# Fitting an antibody to a surface of small, polar residues

How does an antibody grip a surface with few large hydrophobic side chains to bury? That is the problem posed by this site on a type II secretion system protein from Thermus thermophilus. Its strands and loops offer mostly glycine, alanine, proline and small polar residues, with a few charges among them.

Target sequence: MYDPLSDAVSRTEGYLKQVRAKAMATTSAYRVSVNGNRLEAAYAGTCRSPSFTPDPALQMELPQGVSAALTPGGAALCFTSRGLLMLLNGGSYTGEPILTLRDTPGRSKALKLLLGGGVVRQ

Starting antibody Fv: VH: EVQLVESGGGLVQPKGSLKLSCAASGFTFRYYNMNWVRQAPGKGLEWVARIKSKSDDAVTYYADSVKDRFTISRDDSQSMLYLQMNNLKTEDTAMYYCVRALSDYWGQGTSVTVSS VL: DIQMTQSPASLSASVGETVTITCRASGNLSGFLAWFQQKQGKSPQLLVYNAANLKDGVPSRFSGSGSGTQYSLKINSLQPEDFGSYYCQHDDESSQTFGGGTKLEIK

A model of the two together, with the target as the first chain:
């Protein structure tokens, strides 16, 4: 039976691993931003670059009725060329970032982003 | 078309009881968390209670102001949401709204007045 | 457990002006913040969910933004139908919390 929330968790896990692998393979930094029902990737020389170039091949829409939010809000994820995670625009946040997926009925699932670049279901 | 229709409001004396109902249609009710939200005359919105879908064991949560006095329940076979209100106080006077899930749809409200 | 402080409590503006309403929280909301419009005598209507996502059918002159503990609703080029009350709301596993509301009046 199709479950959009479970599908979104699986797709998002795969997407984050794919972006991380691309950063290492291209020796580039890759930023992931959450934009409503979409995750978007952009690259630069480093995670500290003042500007990033969008990568159209690494755009992902979430299933209908599923949305995502990153903790801390307003932040973005950045994978270094070595595959490590930096948090962009995180302010004073000191914990591991969390990506929460939520569906129309109000159910939610979370993915924790590890500083080593791994992703763990919560 | 999603519709939520509340009923059961009215005038009741302090320490009395009242049961509100909400008839839901236009969506698969059993999949959705449901809430009651109230608004006292001329005041803001106050969340009252939540009941989760049966797949989450129909777990309930209550605002501190109504805890132990109000009971939220659901009947998925009839697509009905209920609020049993006991030991009513004048501060419970409000318009009561049936609210779906993340508040994407609201009913028209049913008015409750608690007055001697 | 989250406290929500909405400002201003009331606001007067003319048609065509741009206004911003803010909502501040006592803890990190993880972007799960919504904005509602309520016209007098009517039920609230969802405008924005998850901080910045417009509900279908809401005019693009409405926009939400913010992160962490501070969020804003911006209304560009106010129209006569935009006057009314506005509420922010946080929804989590166990509860909903509403801001105190902002009454937006013409003039």

Every structure and verdict here comes from computation, and none from measurement. Numbering runs sequentially along each chain. Antibody residues are marked VH or VL, and unmarked residues belong to the target. Each trial modifies the working design, the best so far, which changes only when a variant improves on it.

## CDR-L1 and its surroundings

Trial 1. Is VL N28S with VL Y49H affinity-enhancing, affinity-reducing or neutral? These CDR-L1 and framework residues have no defined contacts, because the starting design cannot be placed reliably on the target.

Prediction: Strongly affinity-enhancing, and the pair becomes the working design. VL S28 brushes P72 and Y93, while VL H49 makes no consistent contact. The smaller serine may help the loop settle, though either substitution could be responsible.

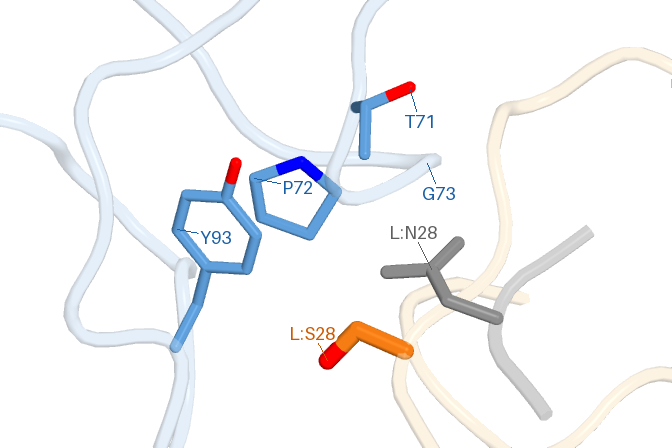
VL N28S near T71, P72, G73 and Y93, with the old side chain gray, the new one orange and target residues blue. These views use one predicted model apiece and draw its polar contacts as dashes; the discussion ignores those that don't recur across predictions.

Trial 2. Does VL S28R with VL S30A reduce affinity? VL S28 grazes P72 and Y93, and VL S30 grazes L70, T71 and G73.

Prediction: Yes, it reduces it. VL R28 hydrogen-bonds to the backbones of G73 and N89, and VL A30 just reaches T71. However, VL G31 loses its backbone-to-backbone hydrogen bond with L70, suggesting that the new bonds come at the cost of the loop's fit.

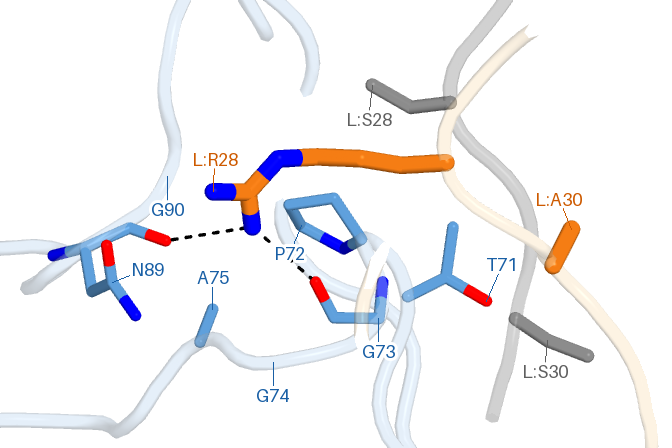
VL S28R and VL S30A near T71, P72, G73 and N89.

## The VH loops and their VL neighbours

Trial 3. Does VH Y31R with VH L102F bind better or worse than the working design? VH Y31, in CDR-H1, skims P105, while VH L102, in CDR-H3, rests against R102 and G106.

Prediction: Neither; binding looks about equal. Both replacements keep those contacts. The salt bridge from VL D91 to R102 disappears, so it may be dispensable, or its loss may be offset.

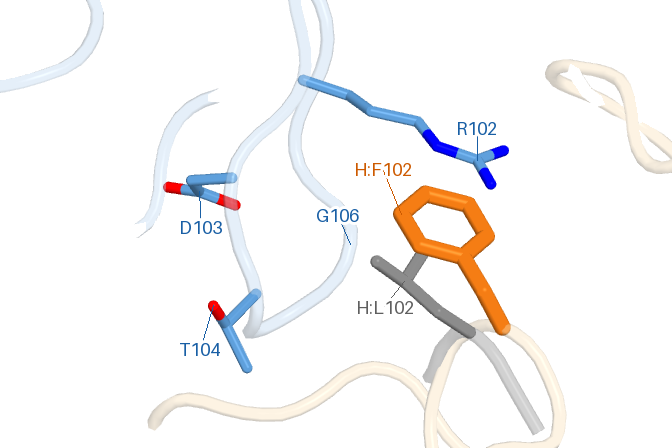
VH L102F beside R102, D103, T104 and G106.

Trial 4. Do VH A101P, VL S28N and VL S30D together enhance binding? VH A101 sits against P105, and the two serines lightly touch the L70 to G73 stretch and Y93.

Prediction: No, they reduce it sharply, leaving no reliable pose. Proline constrains the backbone, aspartate brings charge close to the target, and VL N28 restores a residue of the unplaced starting design. Any of these could contribute.

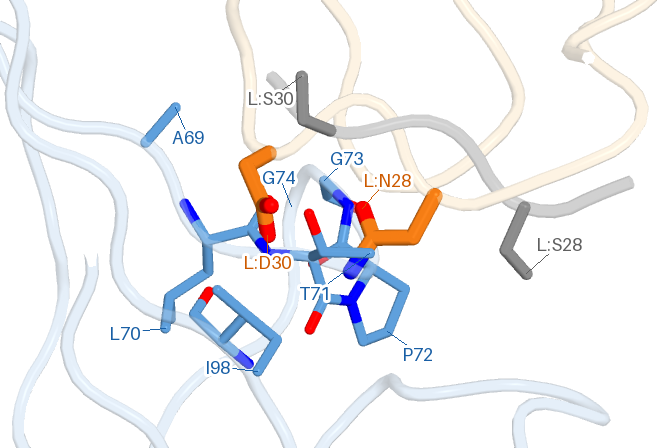
VL S30D and VL S28N overlaid on the earlier pose, near L70, T71, P72 and G73.

Trial 5. Would VH N33G with VL D91Y make a stronger or weaker binder? VH N33 pairs its backbone with that of P105 and also hydrogen-bonds to the G106 backbone. VL D91, in CDR-L3, forms the salt bridge with R102.

Prediction: Much weaker, with no dependable pose. Glycine may loosen a backbone that needs precise placement, while tyrosine replaces a compact acid with a bulky ring.

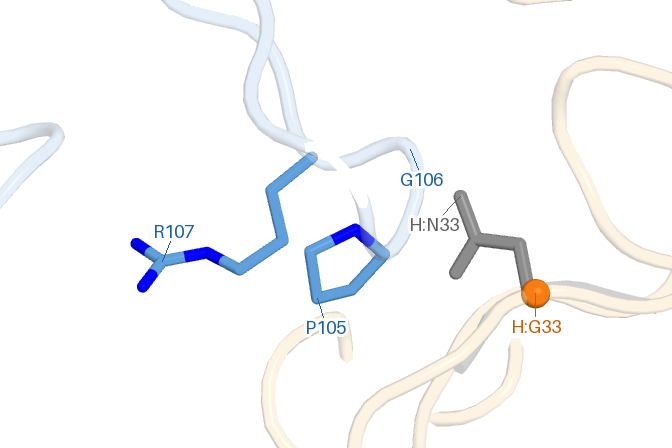
VH N33G overlaid on the earlier pose, near P105, G106 and R107.

Trial 6. How do VL L29I and VL A51T affect the bound state? VL L29 shares a backbone hydrogen bond with G73, and VL A51, in CDR-L2, has no regular target contact.

Prediction: The bound state is stabilised, and both substitutions carry forward. VL I29 keeps the bond, and VL T51 also lacks a regular contact. The contacts do not explain the gain, though these beta-branched side chains might steady their loops.

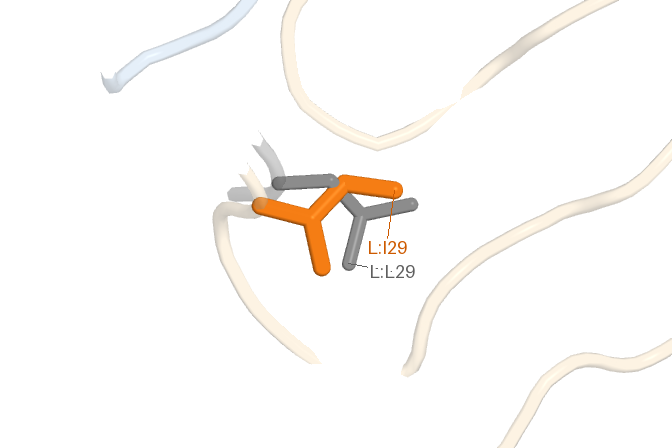
VL L29I, with no target residue close enough to be drawn.

Trial 7. Is VH Y32R with VH D56N affinity-enhancing, affinity-reducing or neutral? VH Y32 lies against T104 and P105, while VH D56, in CDR-H2, just reaches R107.

Prediction: Strongly affinity-reducing. VH R32 keeps both contacts and adds a hydrogen bond to the T104 backbone, and VH N56 still grazes R107. But VH A101 loses its packing with P105, as does VH L102 with G106. The tyrosine ring may support neighbouring residues, although removing an acid near R107 could also matter.

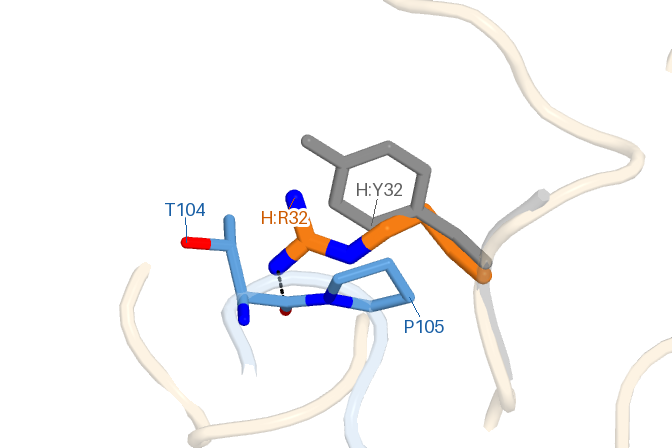
VH Y32R beside T104 and P105.

Trial 8. Do VH S103F, VH D104Q and VL S28T together reduce affinity? In CDR-H3, VH S103 makes no lasting contact and VH D104 brushes T104. VL S28 now rests on Y93.

Prediction: No, they raise it, and all three join the working design. VL T28 packs against both P72 and Y93, plausibly helped by its extra methyl group. Neither new VH residue holds a contact, and VH L102 no longer packs against G106. The credit cannot be divided among the three.

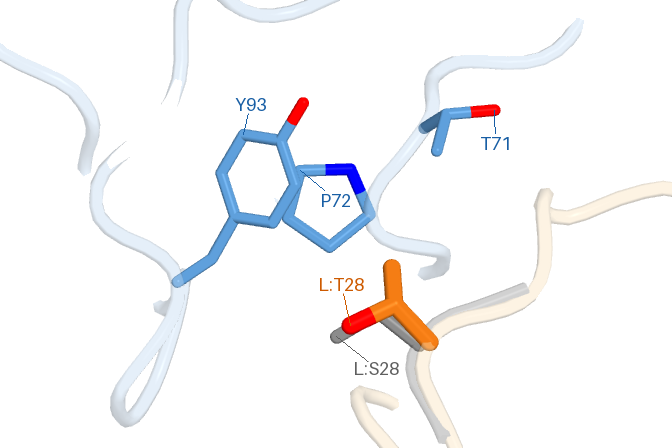
VL S28T near T71, P72 and Y93.

## CDR-H1 and the strand-facing VL loops

Trial 9. Does VH Y31P with VL N53T leave binding better or worse? VH Y31 skims P105, and VL N53, in CDR-L2, skims N35 and G36.

Prediction: Neither; binding looks about equal. VH P31 sits more closely against P105, while VL T53 grazes only G36. Both positions seem peripheral enough to absorb these changes.

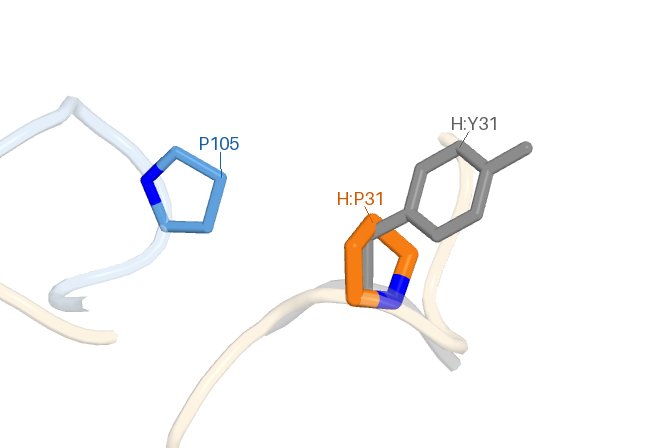
VH Y31P beside P105.

Trial 10. Does VH Y32N with VL S30Y enhance binding? VH Y32 covers T104 and P105, and VL S30 nestles against T71.

Prediction: No, it greatly reduces binding, and the pose becomes uncertain. Removing a ring may leave a gap over P105, while adding one may crowd T71.

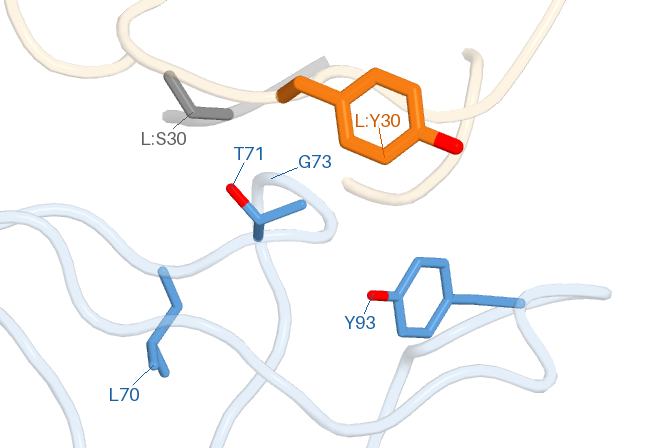
VL S30Y near L70, T71, G73 and Y93.

Trial 11. Would VH Y32I, VL N50H and VL N53Q make a stronger or weaker binder? VH Y32 contacts T104 and P105, VL N50 hydrogen-bonds to S67, and VL N53 brushes N35 and G36.

Prediction: Weaker. VL H50 keeps the hydrogen bond and adds packing against G36 and S67, VL Q53 grazes N35, and VH D56 moves against R107. Yet VH I32 covers only P105, and VH A101 again loses its packing there. Hydrophobicity alone may be a poor replacement for the tyrosine's broad ring.

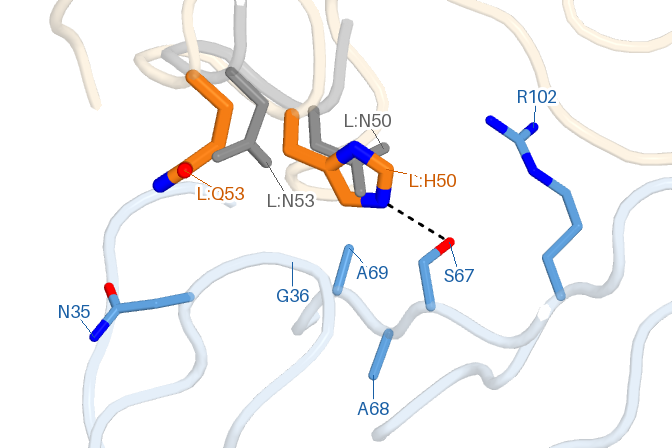
VL N50H and VL N53Q near N35, G36, S67 and A68.

## Around T71 and R102

Trial 12. What do VL S30A and VL D91E do to the bound state? The serine lies against T71, and the aspartate pairs with R102.

Prediction: The bound state is destabilised. VL E91 preserves the salt bridge, but VL A30 only grazes L70, T71 and G73. A looser fit without the hydroxyl is a plausible cause, since trial 2 also includes VL S30A, though the longer acid may contribute.

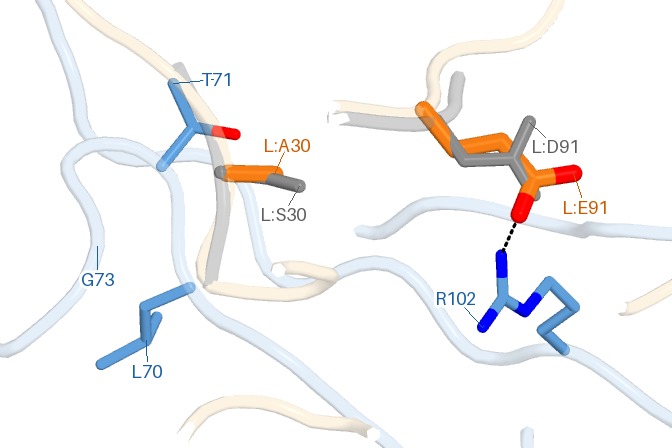
VL S30A and VL D91E with L70, T71, G73 and R102.

Trial 13. Is VH Y31D with VL D91N affinity-enhancing, affinity-reducing or neutral? VH Y31 touches P105 lightly, and VL D91 supplies the counter-charge to R102.

Prediction: Neutral. VH D31 still skims P105. VL N91 gives up the salt bridge, and its backbone hydrogen-bonds to R102. Since asparagine is about the size of aspartate, compactness may matter more here than charge.

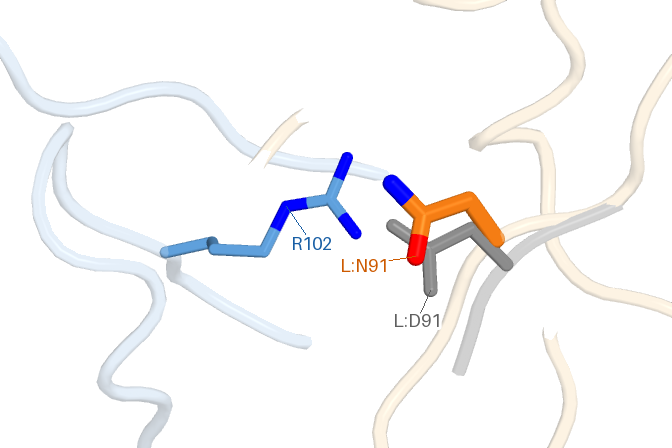
VL D91N beside R102.

Trial 14. Does VH Y31F with VL S30R reduce affinity? The tyrosine brushes P105, while the serine sits against T71.

Prediction: Yes, it reduces it. Both contacts persist, so they do not explain the decline. Given how many changes VH position 31 tolerates, the long, charged VL R30 is the likelier cause.

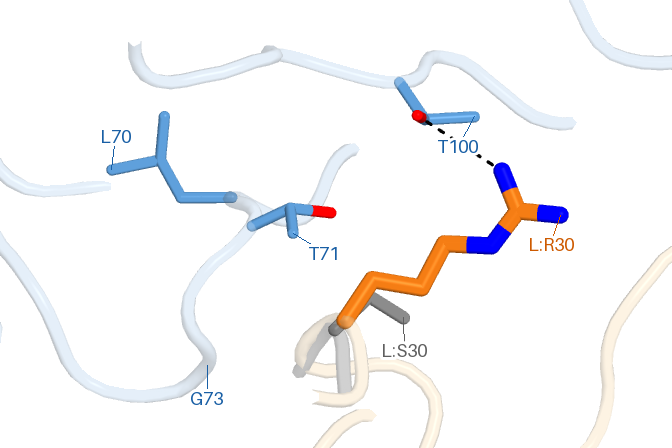
VL S30R near L70, T71, G73 and T100.

## The target's loops

Trial 15. Do VL T28S, VL N53L and VL E93H leave binding better or worse? VL T28 rests on P72 and Y93, VL N53 grazes N35 and G36, and VL E93 hydrogen-bonds to S108.

Prediction: Neither; binding looks about equal. VL S28 packs only against Y93, and VL H93 merely brushes S108. Meanwhile VL L53 settles on G36, and VL N50 gains packing there and a hydrogen bond to the A68 backbone. Gains and losses may cancel.

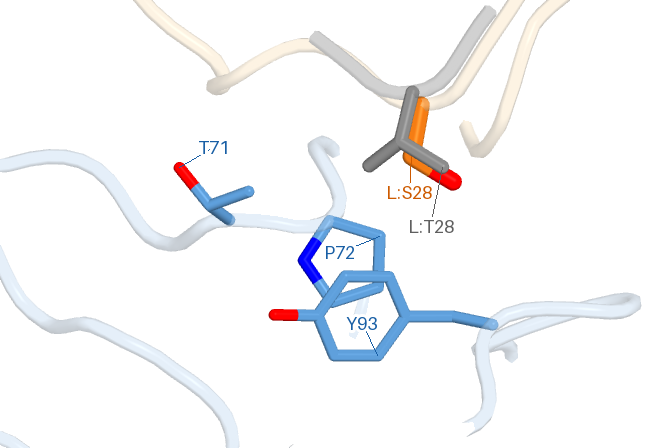
VL T28S near T71, P72 and Y93.

Trial 16. Does VH N33R with VL I29N enhance binding? VH N33 hydrogen-bonds to the backbones of P105 and G106 and lies against G106. VL I29 pairs its backbone with G73.

Prediction: No, it reduces binding. Those contacts survive, and VL N53 gains a hydrogen bond to the G36 backbone. However, VH R33 brings positive charge close to R102, and VL S67 loses its packing with G74. Repulsion and a less well supported CDR-L1 are both plausible causes.

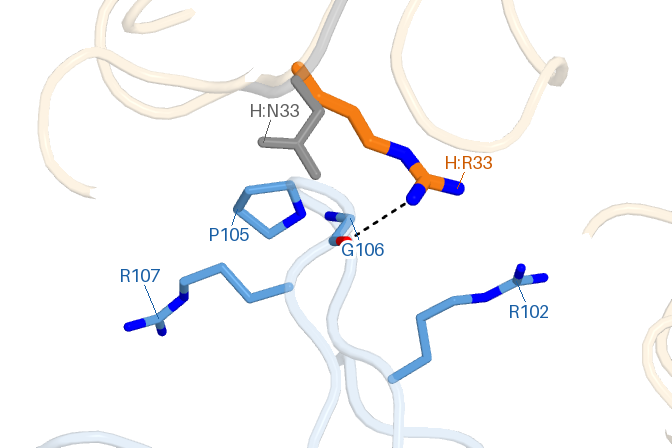
VH N33R near R102, P105, G106 and R107.

## What this target asks of a binder

The best design is the one from trial 8, carrying VH S103F and D104Q with VL N28T, L29I, Y49H and A51T. It has a confidently modelled interface and is predicted to bind far better than the start.

Final sequence: VH: EVQLVESGGGLVQPKGSLKLSCAASGFTFRYYNMNWVRQAPGKGLEWVARIKSKSDDAVTYYADSVKDRFTISRDDSQSMLYLQMNNLKTEDTAMYYCVRALFQYWGQGTSVTVSS VL: DIQMTQSPASLSASVGETVTITCRASGTISGFLAWFQQKQGKSPQLLVHNTANLKDGVPSRFSGSGSGTQYSLKINSLQPEDFGSYYCQHDDESSQTFGGGTKLEIK

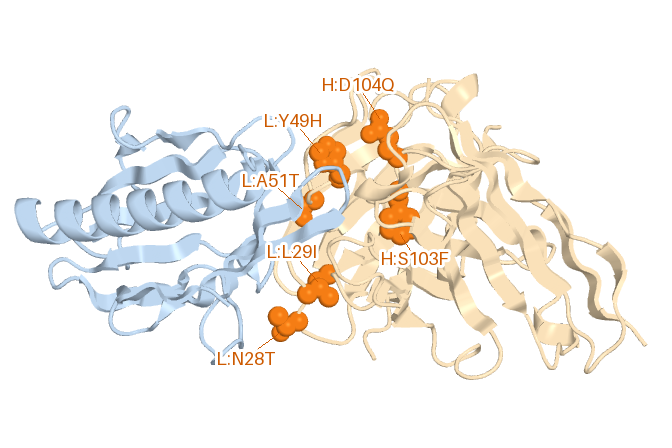
The whole final complex, with the target pale blue, the binder pale orange and side chains that differ from the start as orange spheres.

The predictions favor a binder that meets the target's backbone in two places. In the first, VL G31 bonds with L70, and VL I29 and VL G68 with G73. VL S67 lies against G74, the VL F32 ring spans S67 to A69, T100 and R102, and VL N50 hydrogen-bonds to S67. The favored side chains around this pairing are threonine or serine at VL 28, isoleucine at VL 29 and serine at VL 30.

In the second, VH N33 bonds to the backbones of P105 and G106, while VH Y32, VH A101 and VH L102 pack around R102, T104 and P105. The predictions favor tyrosine at VH 32, asparagine at VH 33, and compact aspartate or asparagine at VL 91. VH 31 and VL 53 appear more permissive.

Because every substitution is tested in company, these preferences remain inferences. They argue against replacing VL S30 or VH Y32, putting a larger residue at VL 91 or adding positive charge beside R102. Above all, they discourage gaining a new hydrogen bond at the expense of the existing backbone pairing and packing.